# Nanobody variants against an N-acetyltransferase domain-containing protein

Target sequence: MDIHKLTEEEANEISTWTYDEPYTLYSFSGDAEVIEELLDGTYYGCCGENGEFIGYFCFGENAQVPGGRDANLYRGEDVVDIGLGMKPELTGKGMGEIFFQAGIAFATEELNSKMFRLSVATFNKRAIRLYKNIGFQVGPLFLSRGREFMLMEYERPSV

Starting nanobody (VHH): EVQLVESGGGLVQPGGSLTLSCAASGFTFSIFKMAWYRQAPGKKRELVAGILGGGITNYADSVKGRFTISRDNAKNSVYLQMNSLRAEDTAVYYCAAREPIIYYYPDPRRYWGQGTLVTVSS

The two are predicted to dock like this:
């Protein structure tokens, strides 16, 4: 998989994505502020070997949930926070682990970190199972504007 | 009550400099992305510069190298240093605050100031 700084064309495509219940919180609109965030330097696009756009990653502060920041849960300077989204047509087809591992590998190489963290809405049992299978450990629960999130952490094994 | 209050606008000659300030209140300042937008007569409002709570910045291509955004989380303030001003920089400049979109779309909290006029003219 090829991971690169998100392009304007990719940002425009992402802004049209819609997800079915219960995953509608991951849907965007074509609003200018969505495009502005996607292009602010914290988002990366991911393409398969045939050039197909698979999804995106976000690393750092934009991947943190405000309620978790209010609770001071995002500690440590060596920990990379990860956000992601797959093209809706590709979700639920067993590609999630390969996609996420590609993002981890990229962040390890480009951001020089082996410590990773994410925040996931607790209703998203599919994503939580995927993260546990990779090796993420369950951390604190917290509320953000009435929605419950789980913080999860993973240290990538050294050689 | 949330407030964003801009100041520092005015008339300046081409090649001159101005510093815009924005004082924020009524929300947890450090968790919001702060930004400056501008709107010239007859044009759409456009992003000028943005800054995350942790200090990562982004700029419109038209202002890179001339404008610098900064923030002071202890004073709940964001600044725009504008150097080498040009006639095309003439606009009403707006301070804005916004939550990250990835977890709160379609309803991230967002706040706007009232704007401050910058006129670049000889």
């Amino acid at each position: 998989m090829d991971i690169h700084k998100l392009t304007e064309e990719e940002a425009n495509e992402i802004s049209t994505w819609t997800y079915d219940e219960p995953y509608t919180l991951y849907s965007f609109s074509g609003d200018a502020e969505v495009i502005e965030e996607l292009l602010d330097g914290t988002y990366y696009g991911c393409c398969g070997e045939n050039g197909e756009f698979i999804g995106y990653f976000c690393f750092g502060e934009n991947a943190q949930v405000p309620g978790g920041r209010d609770a001071n849960l995002y500690r440590g300077e060596d920990v990379v926070d990860i956000g992601l989204g797959m093209k809706p047509e590709l979700t639920g087809k067993g590609m999630g682990e390969i996609f996420f591992q590609a993002g981890i590998a990229f962040a390890t190489e480009e951001l020089n970190s082996k410590m990773f963290r994410l925040s996931v809405a607790t209703f998203n049992k599919r994503a939580i199972r995927l993260y546990k299978n990779i090796g993420f450990q369950v951390g604190p629960l917290f509320l953000s504007r009435g929605r419950e999130f789980m913080l999860m952490e993973y240290e990538r094994p050294s050689v | 009550e949330v407030q964003l209050v801009e100041s520092g606008g005015g008339l300046v000659q081409p090649g001159g400099s101005l510093t815009l300030s924005c004082a924020a209140s009524g929300f947890t300042f450090s968790i919001f992305k702060m930004a400056w937008y501008r709107q010239a007569p007859g044009k759409k409002r456009e992003l000028v510069a943005g800054i995350l709570g942790g200090g990562i910045t982004n700029y419109a291509d038209s202002v890179k190298g001339r404008f610098t955004i900064s923030r002071d989380n202890a004073k709940n303030s964001v600044y725009l240093q504008m150097n080498s001003l040009r006639a095309e920089d003439t606009a009403v400049y707006y301070c804005a605050a916004r939550e990250p979109i990835i977890y709160y779309y379609p309803d991230p909290r967002r706040y706007w100031g009232q704007g401050t006029l910058v006129t670049v003219s000889s």

The site on this N-acetyltransferase domain-containing protein combines an acidic stretch (Glu33, Glu36, Glu37, Asp40), a largely helical segment from Glu61 to Asp70, uncharged strand residues and a loop bearing Arg145. The nanobody meets it mainly through CDR3, with help from the other CDRs and the framework.

All structures and binding outcomes here are computed predictions, not measurements. Numbering is sequential along each chain, with no antibody scheme, and residues below belong to the nanobody unless assigned to the target. Each mutant is built on and compared with the baseline, meaning the best design so far.

## 1. Glycine 53 to glutamate and isoleucine 102 to serine

In terms of predicted binding, this pair is a step backward from the baseline. In the starting design, the Gly53 backbone in CDR2 hydrogen bonds to target Glu61, and Ile102 in CDR3 rests against target Gly83. The mutant cannot be placed reliably on the target. Repulsion between glutamates and loss of nonpolar contact are both plausible causes, but cannot be separated. Neither substitution is kept.

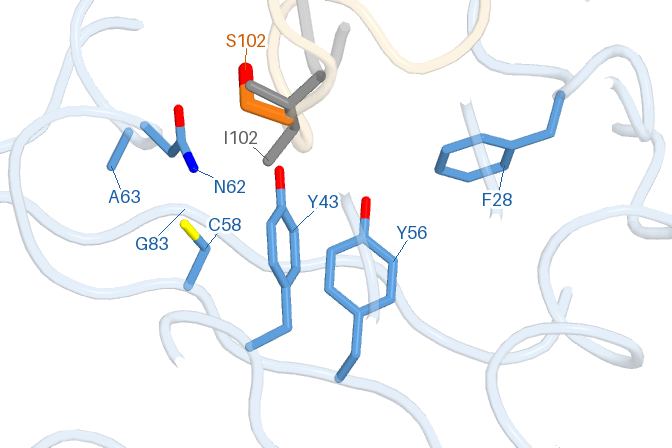
Isoleucine 102 to serine near target Tyr56, Ala63 and Gly83, with the old side chain gray, the new one orange and target residues blue. Only one of the repeated predictions is pictured each time, with dashes for its possible hydrogen bonds; the text goes by what most predictions agree on, which may be fewer bonds.

## 2. Aspartate 107 to asparagine

With asparagine at this CDR3 position, modelled binding is about the same as for the baseline. Both residues hydrogen bond to target Arg145 through their backbone, which may be why removing the side chain's charge matters little. Asp107 stays.

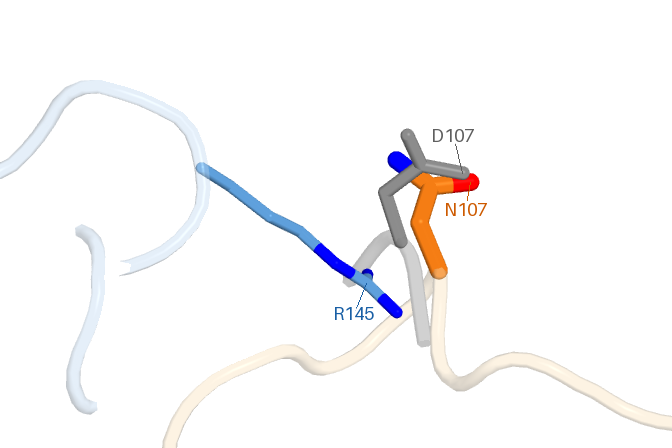
Aspartate 107 to asparagine beside target Arg145.

## 3. Isoleucine 101 to aspartate

As a result of this CDR3 substitution, predicted affinity decreases. Ile101 lies against target Phe28, Val34 and Glu37, and its backbone hydrogen bonds to that glutamate. No dependable bound arrangement emerges with aspartate. It probably suits neither kind of neighbour, bringing a charge to hydrophobic residues and a like charge to an acid. Ile101 is retained.

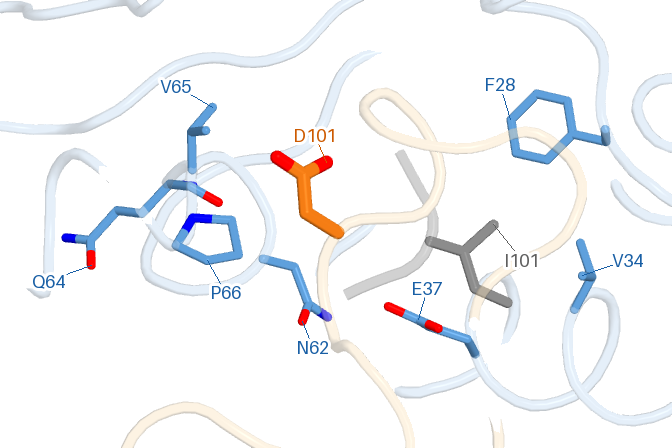
Isoleucine 101 to aspartate among target Phe28, Val34 and Glu37.

## 4. Isoleucine 102 to leucine

With leucine at 102, the modelled complex seems far more tightly bound. Where isoleucine touches target Gly83, leucine settles against target Tyr56 and Ala63. The neighbouring Tyr103 also trades target Ala63 for target Tyr26.

The two side chains are isomers, so shape is the likely explanation. Leucine branches one carbon farther from the backbone, which may put its bulk where this nonpolar patch has room for it. This mutant becomes the baseline.

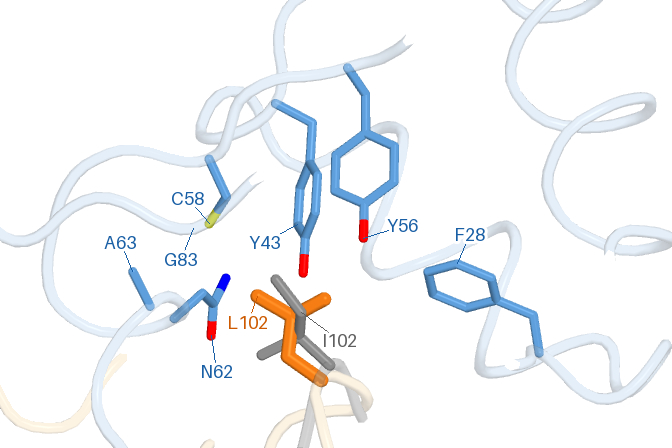
Isoleucine 102 to leucine with target Tyr56, Ala63 and Gly83.

## 5. Arginine 109 to phenylalanine

When introduced into CDR3, this substitution is predicted to impair binding. Arg109 sits close to target Arg145, and phenylalanine replaces that pairing of like charges with a packing contact. Elsewhere, Tyr103 exchanges target Phe149 for target Ala63, and Tyr105 leaves target Ser27. The local change looks favourable on paper, so the contacts offer no clear explanation. Arg109 stays.

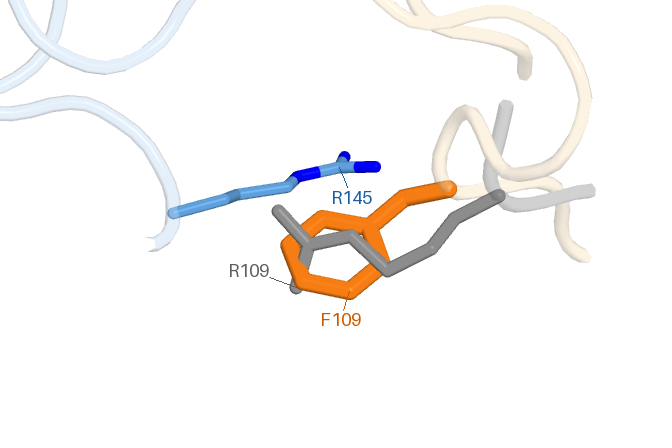
Arginine 109 to phenylalanine beside target Arg145.

## 6. Leucine 52 to arginine and arginine 109 to histidine

For computed binding, these substitutions are a large step backward. In the baseline, Leu52 of CDR2 leans on target Glu61 and Asn62, while Arg109 is near target Arg145. The mutant's position is too uncertain to read contacts from. Arginine may be too long for position 52 despite the nearby acid, but the histidine could equally be responsible. Both are dropped.

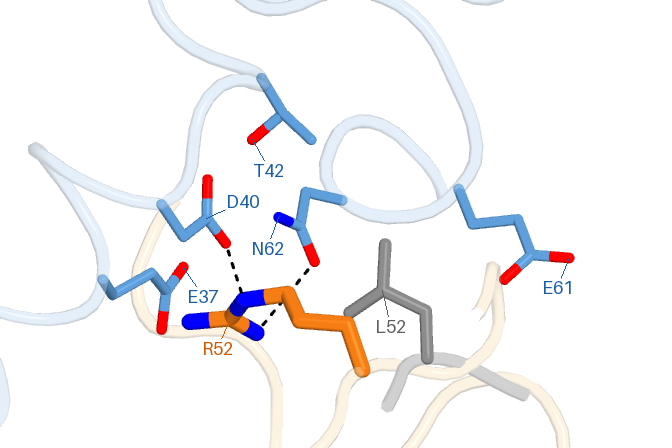
Leucine 52 to arginine near target Asp40, Glu61 and Asn62.

## 7. Asparagine 58 to arginine

With arginine at this CDR2 position, binding is predicted to be far weaker than for the baseline. Asn58 touches target Asp40, so a salt bridge might seem within reach, yet no trustworthy complex results. Perhaps the long, charged side chain cannot find a geometry that repays the cost of shedding water. The baseline is unchanged.

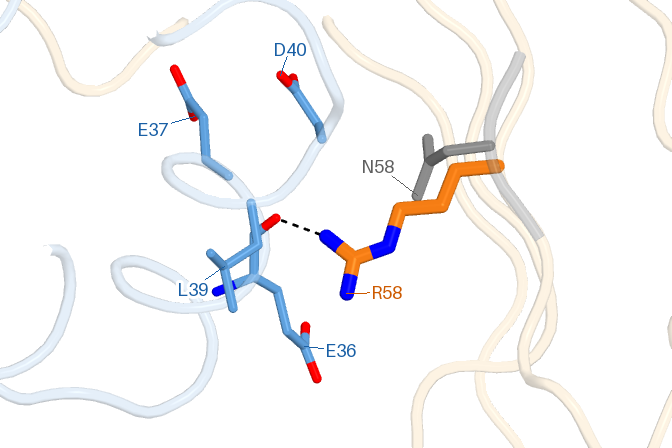
Asparagine 58 to arginine near target Glu36, Leu39 and Asp40.

## 8. Leucine 52 to asparagine and tyrosine 103 to asparagine

As a result of the two substitutions, expected affinity falls sharply. Leu52 contacts target Glu61 and Asn62, and Tyr103 in CDR3 fits against target Tyr26, Val65 and Phe149. The mutant does not dock convincingly. Small, polar asparagine probably fails to replace the nonpolar surface at one or both positions. Neither substitution carries forward.

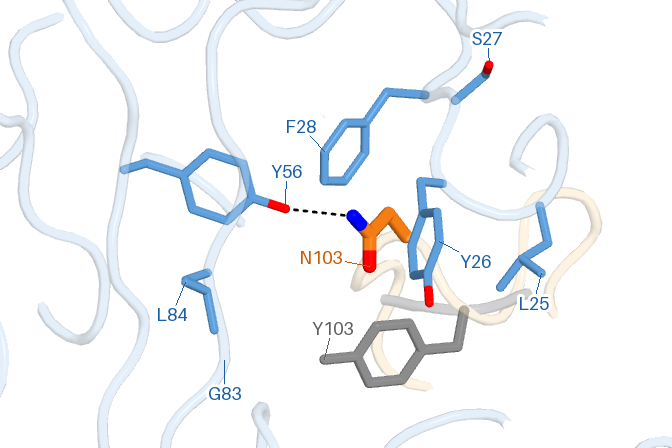
Tyrosine 103 to asparagine among target Tyr26, Phe28, Tyr56 and Gly83.

## 9. Asparagine 58 to tyrosine and proline 108 to tyrosine

With both tyrosines, the predicted complex seems more tightly bound. Tyr58 keeps the contact with target Asp40 and also reaches target Glu36, lying against it and forming a hydrogen bond. In CDR3, Pro108 only grazes target Arg145, whereas Tyr108 contacts and hydrogen bonds to target Glu33. Among other shifts, Ile101 picks up target Glu33 and Leu52 loses target Asn62.

Tyrosine plausibly suits this acidic helix because its ring can cover a glutamate's aliphatic stem while its hydroxyl donates to the carboxylate. Neither substitution can be credited alone, and both enter the baseline.

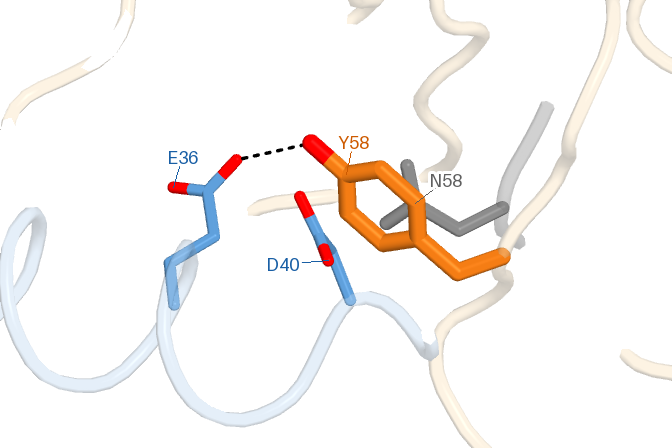
Asparagine 58 to tyrosine beside target Glu36 and Asp40.

## 10. Isoleucine 31 to asparagine and tyrosine 104 to glycine

Introduced together, these substitutions greatly improve predicted binding. In CDR1, Asn31 preserves isoleucine's packing and backbone hydrogen bond with target Arg69, and adds a bond to that residue's backbone. In CDR3, Tyr104 contacts target Val65, Pro66, Ser144 and Arg145 and hydrogen bonds to the serine, while glycine merely brushes target Pro66.

Meanwhile, Leu102 gains target Phe28 and Cys58, although Ile101, Tyr103 and Tyr108 give up some packing. Glycine's flexibility may let the loop seat Leu102 better, or the Asn31 bond may matter more. The pair joins the baseline.

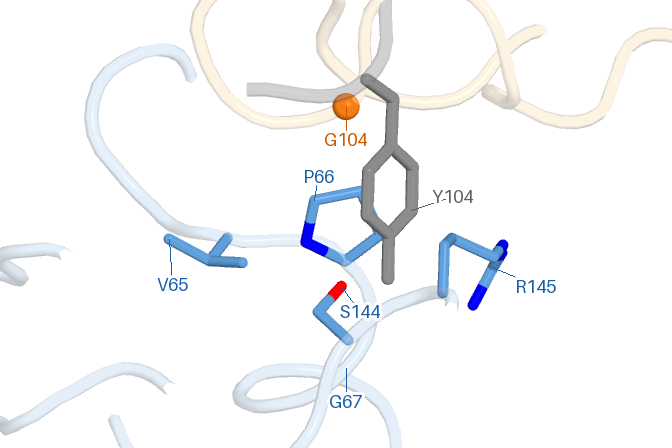
Tyrosine 104 to glycine near target Val65, Pro66, Ser144 and Arg145.

## 11. Glutamate 99 to leucine and tyrosine 103 to isoleucine

In terms of modelled binding, this CDR3 pair is a major setback. Leu99 still touches target Pro66 and removes a like charge near target Asp70, but forfeits the salt bridge to target Arg145. Ile103 keeps target Ala63 and Gly83 while swapping target Tyr26 and Val65 for target Tyr56 and Cys58.

The bridge from Arg98 to target Glu37 also disappears. Lost charge pairs could explain the result, as could isoleucine intruding on the patch that Leu102 uses. The baseline stands.

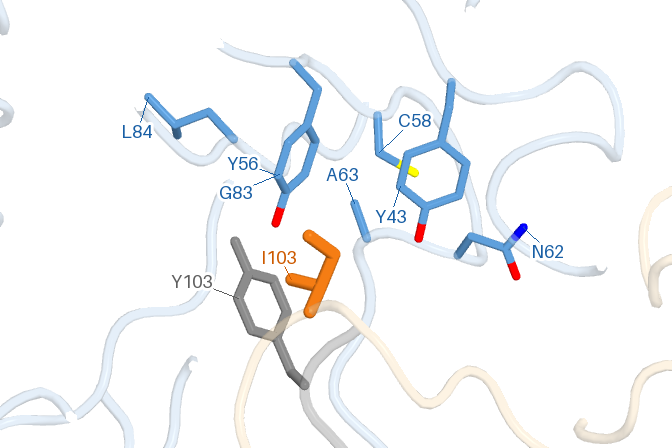
Tyrosine 103 to isoleucine among target Tyr56, Cys58, Ala63 and Gly83.

## 12. Tyrosine 58 to lysine and proline 100 to histidine

With these two in place, computed binding is much weaker than for the baseline. Lys58 remains against target Asp40 and bonds to the backbone of target Leu39, but abandons target Glu36. His100 in CDR3 keeps proline's contacts with target Asn62 and Arg69, hydrogen bonds to the former and reaches target Glu61.

Farther off, Asn31 trades its hydrogen bonds with target Arg69 for bonding to target Asp70, and Lys33 switches its salt bridge from target Asp40 to target Glu37. The new contacts may thus come at the expense of better ones. Both substitutions are discarded.

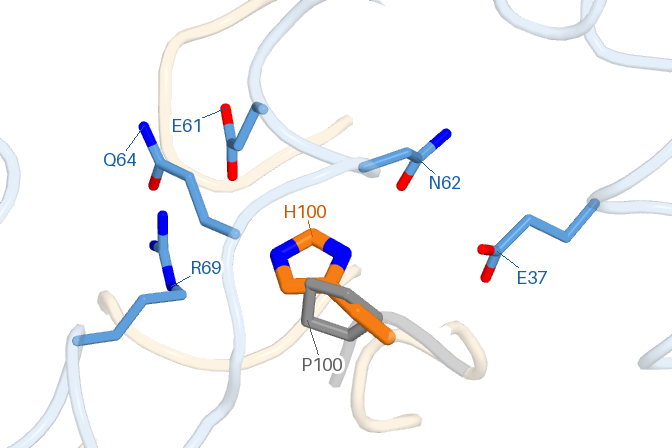
Proline 100 to histidine near target Glu61, Asn62 and Arg69.

## 13. Aspartate 107 to serine and tyrosine 108 to threonine

Following these CDR3 substitutions, predicted affinity decreases. Ser107 still touches target Arg145 but lacks aspartate's backbone hydrogen bond to it. Residue 108 is only marginally in contact with target Glu33, before and after. Other changes include loss of the Arg98 salt bridge and the Leu102 backbone bond to target Glu37, suggesting that one or both substitutions shift the loop. Neither is kept.

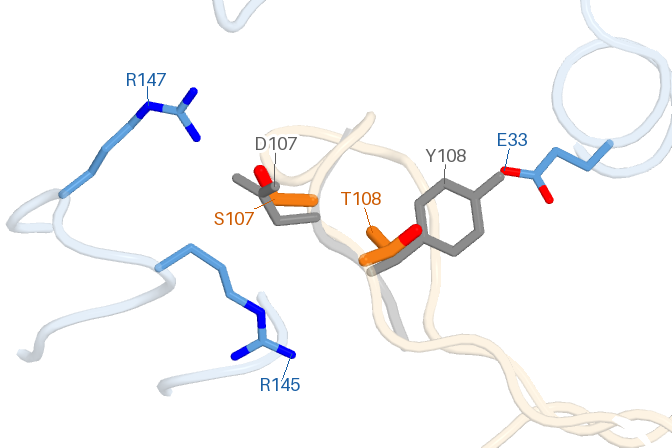
Aspartate 107 to serine and tyrosine 108 to threonine with target Glu33, Arg145 and Arg147.

## 14. Tyrosine 58 to phenylalanine and leucine 102 to glycine

With this pair, the modelled complex seems far more loosely bound. Phe58, lacking the hydroxyl, keeps target Asp40 but loses target Glu36. Gly102 retains the backbone bond to target Glu37 but has no side chain to meet target Phe28, Tyr43, Tyr56 and Cys58. Tyr103 also loses target Ala63 and Gly83. Vacating the hydrophobic patch is a likely cost, given mutant 4, though its share is not isolated. Tyr58 and Leu102 remain.

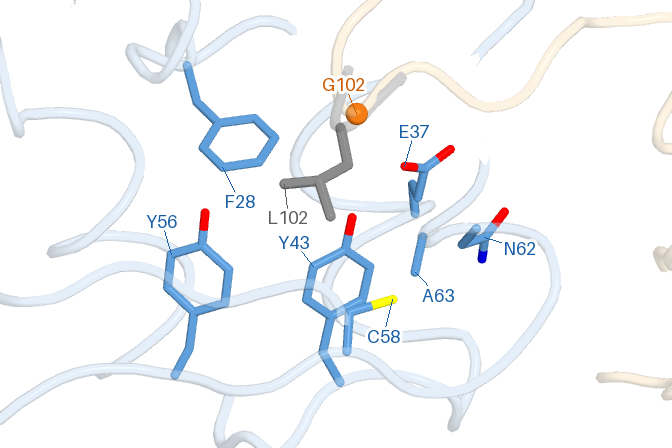
Leucine 102 to glycine among target Phe28, Tyr43, Tyr56 and Cys58.

## 15. Serine 30 to threonine

When introduced into CDR1, this substitution has no appreciable effect on predicted binding. Ser30 hardly reaches target Arg69, while Thr30 makes a backbone hydrogen bond to it. Arg98 loses its contact with target Glu33, so the changes may offset each other or simply both be minor. Ser30 stays.

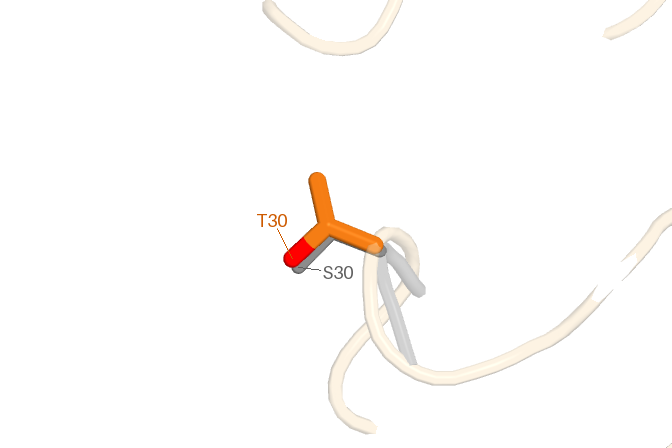
Serine 30 to threonine, with no target residue near enough to be drawn.

## 16. Tyrosine 105 to glutamine

For predicted binding, this CDR3 substitution is neither a gain nor a loss. Tyr105 lies against target Phe28, Ser29 and Val34 and hydrogen bonds to target Ser29 and Asp31. Glutamine keeps target Phe28 and bonds to the backbone of target Ser27 and Ser29, while Ile101 regains target Phe28. This target loop apparently accepts either hydrogen-bonding partner. The baseline keeps Tyr105.

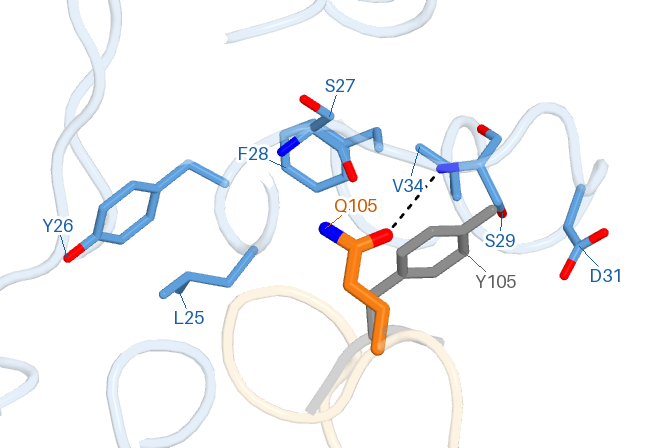
Tyrosine 105 to glutamine near target Ser27, Phe28, Ser29 and Asp31.

## The final design

The best design is mutant 10, predicted to bind far better than the start. It carries isoleucine 31 to asparagine, asparagine 58 to tyrosine, isoleucine 102 to leucine, tyrosine 104 to glycine and proline 108 to tyrosine.

Final sequence: EVQLVESGGGLVQPGGSLTLSCAASGFTFSNFKMAWYRQAPGKKRELVAGILGGGITYYADSVKGRFTISRDNAKNSVYLQMNSLRAEDTAVYYCAAREPILYGYPDYRRYWGQGTLVTVSS

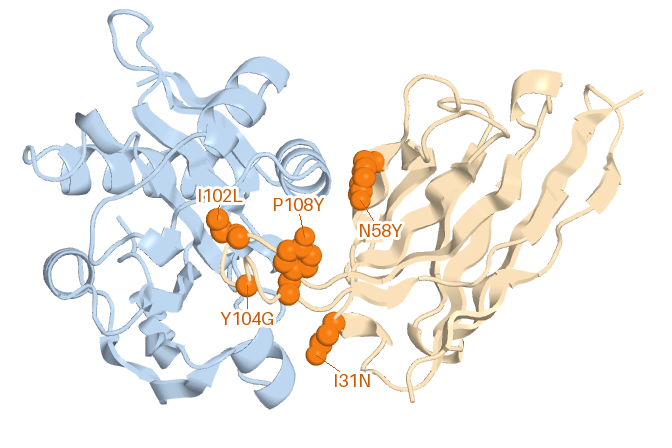
The whole final complex, with the target pale blue, the nanobody pale orange and side chains that differ from the start as orange spheres.

## What this target wants from a binder

The predictions favor a hydrophobic core in CDR3, formed by Ile101, Leu102 and Tyr103. The clearest single preference is leucine at 102, which ends up against target Phe28, Tyr43, Tyr56 and Cys58.

Around that core, the favored design makes specific polar contacts. Lys33, Arg98 and Arg110 pair with target Asp40, Glu37 and Glu33, respectively, and Glu99 pairs with target Arg145. Tyr37 and Tyr58 hydrogen bond to target Glu36, and the Gly53 and Gly54 backbones to target Glu61, though these roles are not tested individually. Tyr58 with Tyr108, and Asn31 with Gly104, are favored as pairs. There is room for threonine at 30, glutamine at 105 or asparagine at 107.

The predictions argue against aspartate at 101, arginine at 58 and phenylalanine at 109. With less certainty, since the evidence comes from double mutants, they also discourage shrinking residue 102 or replacing Leu52, Tyr58 or Tyr103. Acidic as the site is, they give no support to simply adding positive charge, and favor well-fitted hydrophobic side chains ringed by well-placed polar ones.